# Swapping Residues in a Nanobody Against a 3-Hydroxyacyl-ACP Dehydratase

The target is a 3-hydroxyacyl-ACP dehydratase from Chitinophagaceae, and the binder is a nanobody.

Target sequence: MLLQNNFFAIQATHTEAQRIVASCTIDPEHAIFEGHFPKQPVVPGVCMVQMIKEILEQGIGKKLFLRAASQLKFLQLLVPQKGAIITADLSWKTDDENRYILTASLLYEEKAVMKMNAHFTEM

Starting nanobody, the first parent sequence: QVQLVESGGGLVQPGGSLRLSCAASGFTIKYASMNWYRQVPGQGLEWVTSINFQGVPKYADSVKGRFTVSRDNPKSTVSLQMNSLKPEDTGVYYCMAVEVSYRVKKHWGQGTQVTVSS

This is the structural model for those sequences.
Amino acid sequence: MLLQNNFFAIQATHTEAQRIVASCTIDPEHAIFEGHFPKQPVVPGVCMVQMIKEILEQGIGKKLFLRAASQLKFLQLLVPQKGAIITADLSWKTDDENRYILTASLLYEEKAVMKMNAHFTEM
Amino acid sequence: QVQLVESGGGLVQPGGSLRLSCAASGFTIKYASMNWYRQVPGQGLEWVTSINFQGVPKYADSVKGRFTVSRDNPKSTVSLQMNSLKPEDTGVYYCMAVEVSYRVKKHWGQGTQVTVSS
């Protein structure tokens, strides 16, 4: 996992057959926030996408390739804070070509900070 | 009914040790984050330590090296070993669980008093 246990950590989880909800924290002292963001660090959108991918891979138990993000919305800035809980809510379907069709949100304090619809395939 | 019950508090001299326990019922702690907070006299609620569902602990700087958190999922308990206690550690210690289902829920215990005094 590129970011898990480095940039972010899963604190608590709930897994169903085609859904995972995870409580996560982000390390506000991570090197990603150094240098260019000393005054007001924000979680980069690319990191949010990668977090969702890694959580999905853990839920399915397979390595995945992101084929397309059909919708990707960043609704609010996410400021990294020690102890802040980010909720990842992922649901997916498998189509008849064995693709994973994902609907996902990241939430902070019950407000969506990011939403994504994406297609993945097994690597 | 979800319930968290702390125990093991008491009076101890500076430099002493205590072991707190948190017994959980009404849910499984296997997938939950388990946490300790304390209410110090004259101050707000302070985070002390957490242990995630995979058993990875984190500590506040003020307790690092002195406190050890652990979990026993089969017994549905979380423990806090507190060594080299200081008067500043005096307070009411609360167990808190972060449970995930359709939403994130926080469950709190009623607390146990720890007093570090000569």
């Amino acid at each position: 996992m590129l970011l898990q246990n480095n940039f972010f950590a899963i604190q608590a989880t709930h897994t169903e057959a085609q859904r995972i909800v995870a409580s996560c924290t982000i390390d506000p002292e991570h090197a990603i926030f150094e240098g260019h963001f000393p005054k007001q660090p924000v979680v980069p959108g690319v990191c949010m996408v990668q977090m969702i991918k890694e959580i999905l891979e853990q839920g399915i138990g397979k390595k995945l390739f992101l084929r397309a993000a059909s919708q990707l919305k960043f609704l609010q800035l996410l400021v990294p804070q020690k102890g802040a809980i980010i909720t990842a809510d992922l649901s997916w379907k498998t189509d008849d070509e064995n693709r994973y069709i994902l609907t996902a949100s990241l939430l902070y304090e019950e407000k969506a900070v990011m939403k994504m619809n994406a297609h993945f395939t097994e690597m | 009914q979800v319930q968290l019950v702390e125990s093991g508090g008491g009076l101890v001299q500076p430099g002493g040790s205590l072991r707190l326990s948190c017994a959980a019922s009404g849910f499984t702690i296997k997938y939950a984050s388990m946490n300790w907070y304390r209410q110090v006299p004259g101050q707000g609620l302070e985070w002390v330590t957490s242990i995630n569902f995979q058993g990875v602990p984190k500590y506040a700087d003020s307790v690092k090296g002195r406190f050890t958190v652990s979990r026993d999922n089969p017994k549905s308990t979380v423990s806090l070993q507190m060594n080299s206690l200081k008067p500043e550690d005096t307070g009411v210690y609360y167990c808190m669980a972060v449970e995930v289902s359709y939403r994130v829920k926080k469950h709190w215990g009623q607390g146990t008093q720890v007093t570090v005094s000569s």

Structures and outcomes alike are computed: they reflect predicted interface quality, and no experiment stands behind them.

## Round 1: K58E

Basically, K58E, a swap in CDR2, pushed predicted binding upward, and E58 joined the parent sequence. (Residues are counted straight along each chain, not by an antibody scheme.) The old K58 had no steady partner on the target. E58 formed hydrogen bonds with the target's Q11 and T25, two strand residues. Elsewhere, the binder's D61 gained a salt bridge with the target's K82, while Y31 lost its contacts with T13 and V98 lost its contact with I85. Replacing a positive charge with a negative one near the target's K82 probably helped, and the new hydrogen bonds may have outweighed the losses.

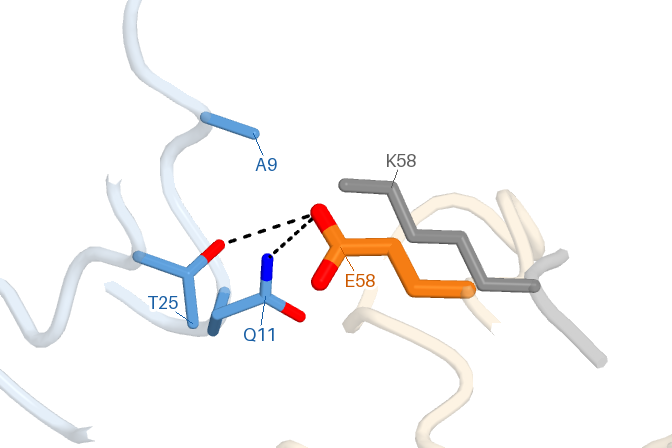
Close-up of K58E, with the old side chain in gray, the new one in orange and the target's A9, Q11 and T25 in blue. Only one of the repeated predictions is pictured each time, with dashes for its possible hydrogen bonds; only those that persist from model to model count as bonds in the text.

## Round 2: S33M

S33M, in CDR1, made predicted binding no different, so the parent sequence kept S33. The small serine rested against the target's Q11. The longer, greasier methionine kept that contact and also reached I85 in a target loop. The extra apolar contact apparently added too little to register.

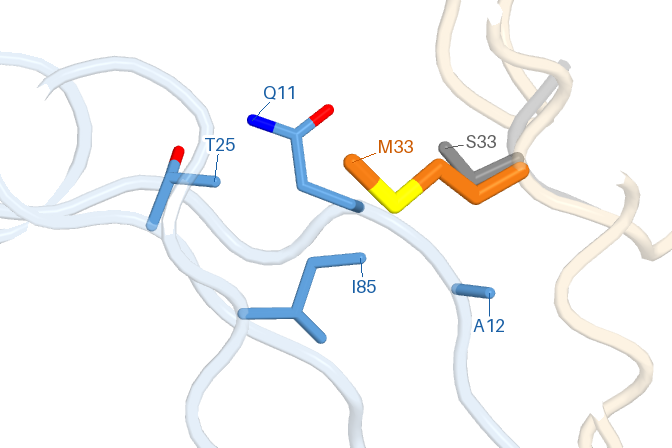
Close-up of S33M beside the target's Q11, A12, T25 and I85.

## Round 3: F53Y

It was through F53Y that the binder was modified next, in CDR2, and its predicted affinity for the target rose. Y53 entered the parent sequence. F53 already lay against the target's I10, Q11, A12 and T13, with a backbone-to-backbone hydrogen bond to Q11. Y53 kept all of that and added a hydrogen bond to Q58, on a target helix. Tyrosine is essentially phenylalanine with a hydroxyl group, so the likely gain is a polar partner at no cost to the aromatic contact.

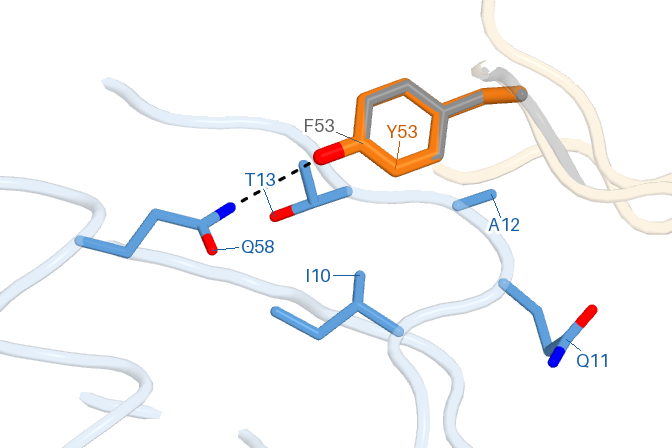
Close-up of F53Y beside the target's I10, Q11, A12, T13 and Q58.

## Round 4: Y53V and Y102N

Entry for Y53V with Y102N, in CDR2 and CDR3; relative to the parent sequence, predicted binding deteriorated, and both swaps were dropped. V53 kept the backbone bond to the target's Q11 but touched only A12 with its side chain, losing I10, T13 and the hydrogen bond to Q58. The binder's E58 also lost its bond to Q11. At position 102, the binder's backbone bonded to the target's R19 before and after. Valine is smaller than tyrosine and has no hydroxyl, which may explain the drop, though the pair was never separated.

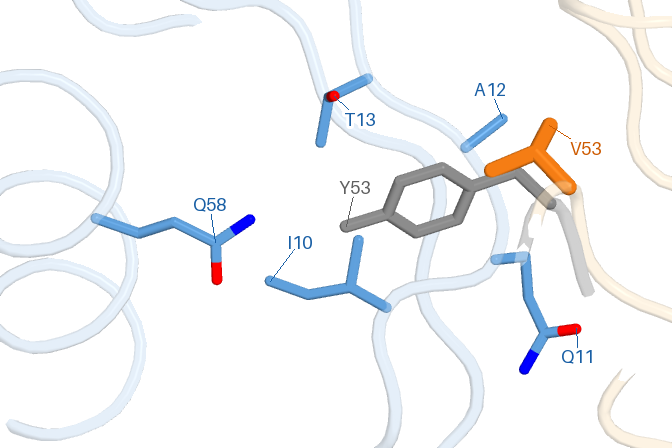
Close-up of Y53V beside the target's I10, Q11, A12, T13 and Q58.

## Round 5: V98I

Basically, V98I, in CDR3, pushed predicted binding sharply downward, and V98 stayed. The valine had only light contact with the target's A12, S23 and I85. The larger isoleucine settled firmly against I85, and the binder's Y31 regained a backbone bond with T13. Yet E58 lost its hydrogen bonds to both Q11 and T25. Those losses may account for part of the fall; the local contact alone would not have suggested it.

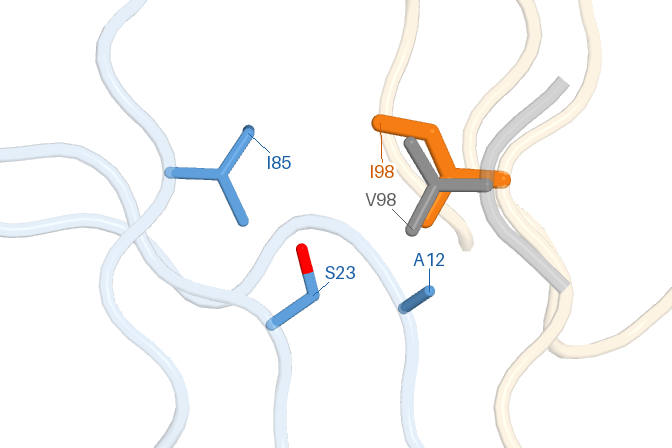
Close-up of V98I beside the target's A12, S23 and I85.

## Round 6: Y31K

Y31K, in CDR1, made predicted binding stronger, and K31 was carried forward. The contacts do not explain why. Y31 had only brushed the target's A12, and K31 did little more, lightly meeting A12 and T13. No hydrogen bond or salt bridge appeared.

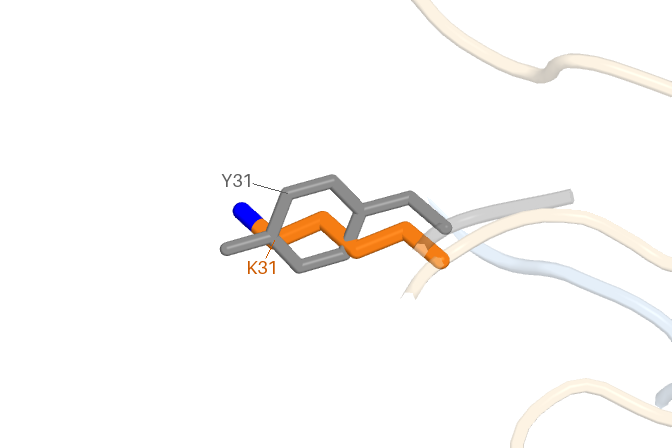
Close-up of Y31K, where no target residue lies close enough to be drawn.

## Round 7: Y53L and V104I

It was through Y53L and V104I, in CDR2 and CDR3, that the binder was modified, and its predicted affinity for the target fell steeply. The parent sequence stayed put. Before the swaps, Y53 held its strand contacts and its bond to the target's Q58, while V104 rested on T87, another strand residue. Afterward, the model could not place either new side chain with confidence, so no new contacts can be trusted. Leucine lacks tyrosine's ring and hydroxyl, a plausible handicap, but the share owed to each swap is unknown.

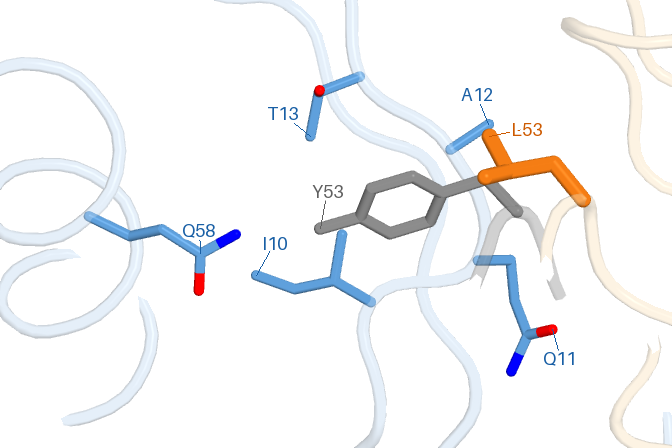
Close-up of Y53L beside the target's I10, Q11, A12, T13 and Q58.

## Round 8: E58N

Entry for E58N, in CDR2; relative to the parent sequence, predicted binding deteriorated, and E58 was kept. The glutamate had been hydrogen-bonded to the target's Q11 and T25. N58 lost both bonds and merely grazed K82. Asparagine is polar but shorter and uncharged, so it probably could not replace what the glutamate supplied.

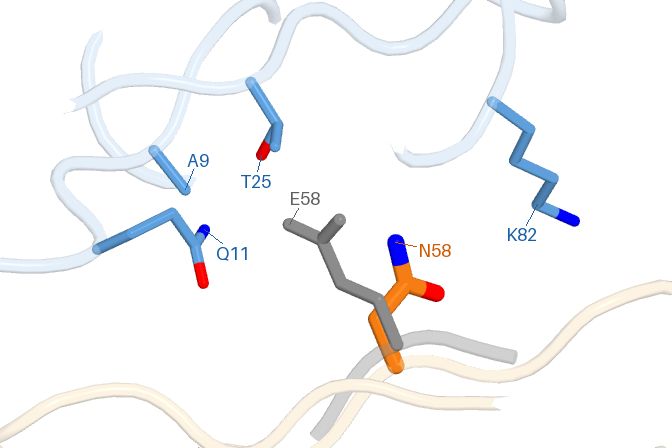
Close-up of E58N beside the target's A9, Q11, T25 and K82.

## Round 9: Y53R

Basically, Y53R, in CDR2, pushed predicted binding far downward, and Y53 remained. R53 touched the target's Q11 and A12 and formed a hydrogen bond with T13, but the bond to Q58 and the backbone bond to Q11 were gone. The disturbance spread: the binder's S33 lost its contact with Q11, N52 its bond to the backbone of I10, and E58 its bond to Q11. V98 did gain contact with I85. A likely reason is that a charged side chain is a poor substitute for an aromatic ring against I10 and A12.

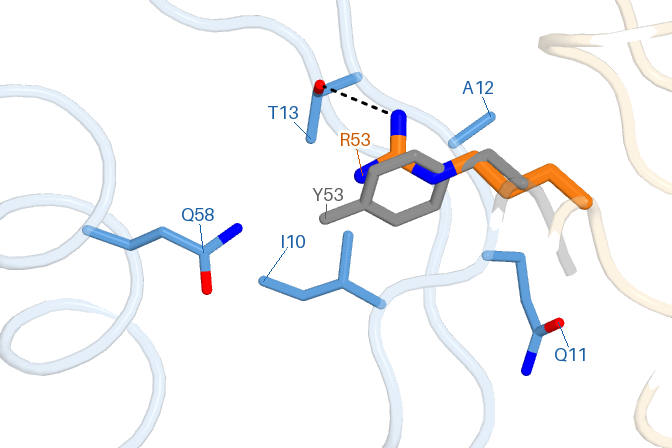
Close-up of Y53R beside the target's I10, Q11, A12, T13 and Q58.

## Round 10: V98L and Y102R

V98L and Y102R, both in CDR3, together made predicted binding stronger, and both entered the parent sequence. L98 rested firmly on the target's I85, where V98 had made only light contact. R102 formed a salt bridge with the target's E16 and kept the binder's backbone bond to R19, despite bringing its positive charge near that arginine. The binder's S33 also gained a hydrogen bond to Q11. Opposite charges meeting at E16 offer a sensible explanation, but the two swaps were not tested apart.

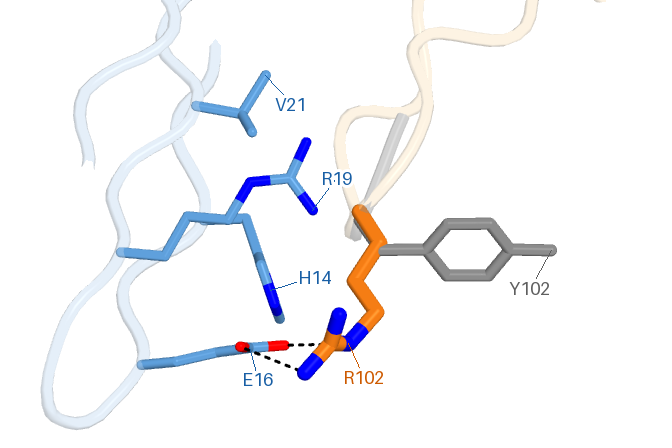
Close-up of Y102R beside the target's H14, E16, R19 and V21.

## Round 11: S50V and Y53F

It was through S50V and Y53F, both in CDR2, that the binder was modified, and its predicted affinity for the target fell. Neither was kept. V50 made a fuller contact with the target's Q11 than S50 had. F53 kept the strand contacts and the backbone bond to Q11 but lost the hydrogen bond to Q58, and the binder's S33 lost its bond to Q11. The missing hydroxyl at position 53 is a reasonable suspect, since adding it had helped in Round 3, but S50V may have contributed.

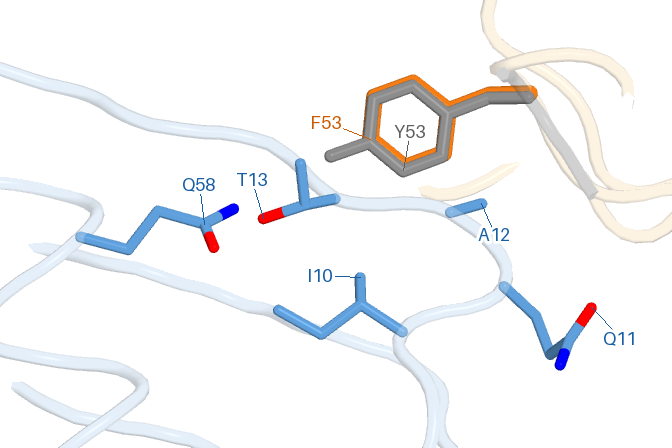
Close-up of Y53F beside the target's I10, Q11, A12, T13 and Q58.

## Round 12: N52R

Entry for N52R, in CDR2; relative to the parent sequence, predicted binding deteriorated badly, and N52 stayed. The asparagine side chain had bonded to the backbone of the target's I10 and rested on Q11. The model gave R52 no reliable position, so its contacts cannot be read. Arginine is much larger and carries a charge, and the spot may not accommodate it.

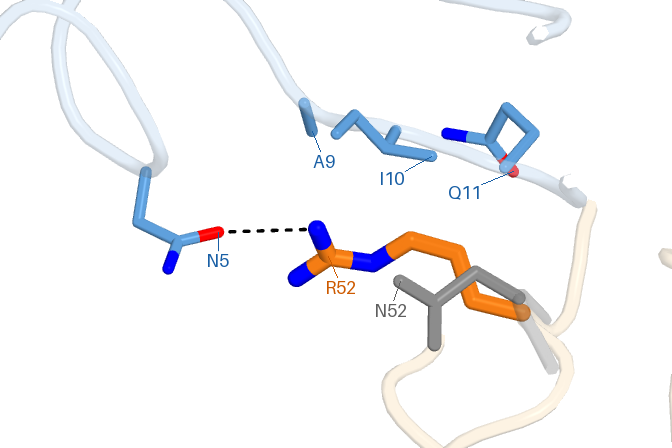
Close-up of N52R beside the target's N5, A9, I10 and Q11.

## Round 13: Y59W and V100T

Basically, Y59W and V100T, in CDR2 and CDR3, pushed predicted binding downward, and the parent sequence was unchanged. W59 met the target's K82 as lightly as Y59 had. T100 kept V100's contacts with A12, T13 and V21 and even added a hydrogen bond to S23. On contacts alone, the decline is unexplained, and it cannot be assigned to either swap.

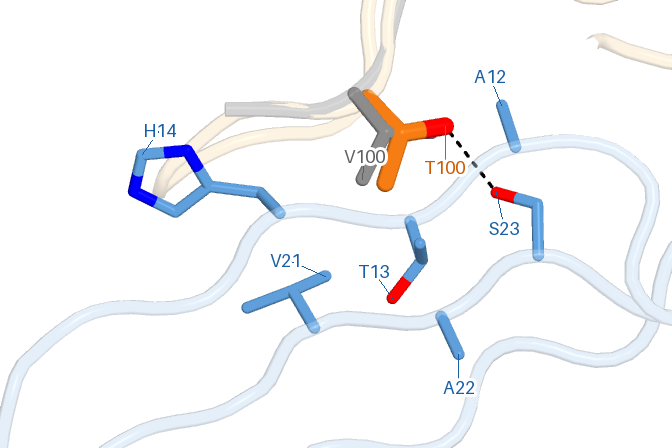
Close-up of V100T beside the target's A12, T13, H14, V21, A22 and S23.

## Round 14: S33I and Y53R

S33I and Y53R, in CDR1 and CDR2, made predicted binding much weaker, and both were set aside. I33 still touched the target's Q11 but lost serine's hydrogen bond to it. R53 only skimmed A12 and T13, without the bonds to Q11 and Q58. The binder's N52 lost its contacts with I10 and Q11, and E58 lost its bond to Q11, although R102 gained contact with H14. Y53R had fared just as poorly alone in an earlier parent, so it probably accounts for much of the fall; the share owed to S33I is unclear.

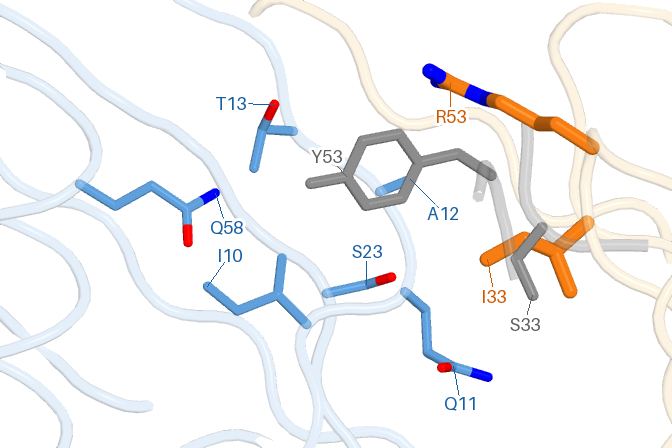
Close-up of S33I and Y53R beside the target's I10, Q11, A12, T13, S23 and Q58.

## Round 15: S50N

It was through S50N, in CDR2, that the binder was modified, and its predicted affinity for the target held steady. S50 therefore stayed. The serine had only light contact with the target's Q11, while N50 formed a hydrogen bond with it. Q11 already had several partners on the binder, so one more may have been redundant.

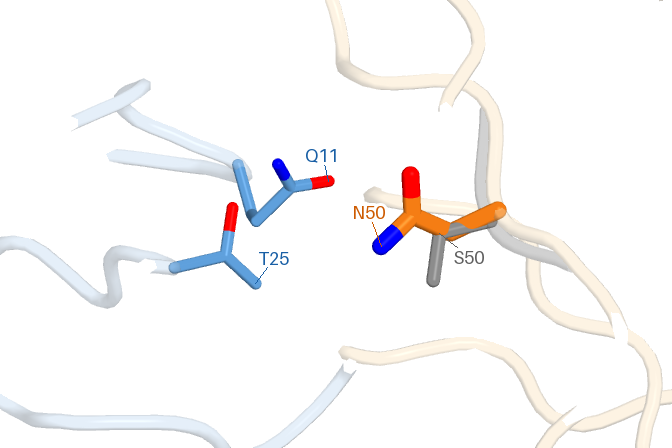
Close-up of S50N beside the target's Q11 and T25.

## The Final Parent Sequence

The best design carries Y31K, F53Y, K58E, V98L and Y102R, and its predicted binding is far better than the starting nanobody's.

Final nanobody: QVQLVESGGGLVQPGGSLRLSCAASGFTIKKASMNWYRQVPGQGLEWVTSINYQGVPEYADSVKGRFTVSRDNPKSTVSLQMNSLKPEDTGVYYCMALEVSRRVKKHWGQGTQVTVSS

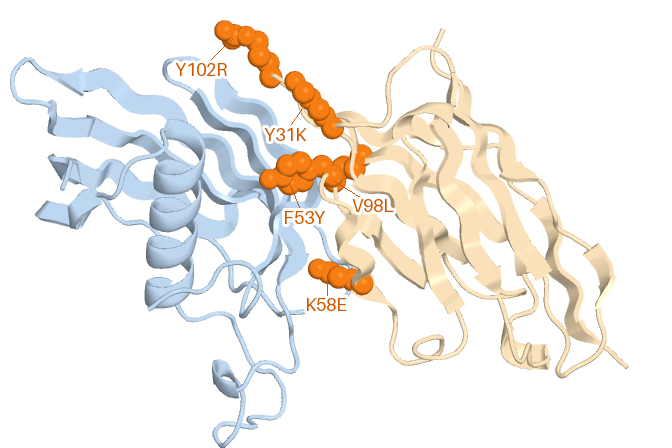
The whole final complex, with the target in pale blue, the binder in pale orange and the side chains that differ from the start as orange spheres.

## What This Target Wants from a Binder

The predictions favor a binder that lines up along the target strand running from I10 to T13, with CDR2 doing much of the work. Position 53 wants an aromatic side chain with a hydroxyl group: tyrosine covers the strand and reaches Q58. Phenylalanine ranked below it, arginine did very badly, and valine and leucine did poorly in pairs with other swaps. Position 52 wants asparagine, which bonds to the backbone of I10; arginine there is best avoided.

Position 58 wants glutamate, which bonds to Q11 and T25. Lysine and asparagine both ranked lower. Nearby, the binder's D61 pairs with the target's K82, so negative charge suits this edge.

In CDR3, arginine at position 102 can pair with E16, and leucine at 98 can rest on I85. They arrived together, so neither can claim the gain. Isoleucine at 98 also touched I85 yet fared far worse, so filling that space is not enough. Valine at 100 sits well against A12, T13 and V21; threonine was tried only alongside another swap, so the case against it is weak.

Positions 33 and 50 look more forgiving: methionine at 33 and asparagine at 50 each matched serine. Lysine at 31 is favored for reasons the contacts do not reveal. Above all, the predictions warn against judging a swap by its own new contact, because several swaps gained one while binding was predicted to weaken.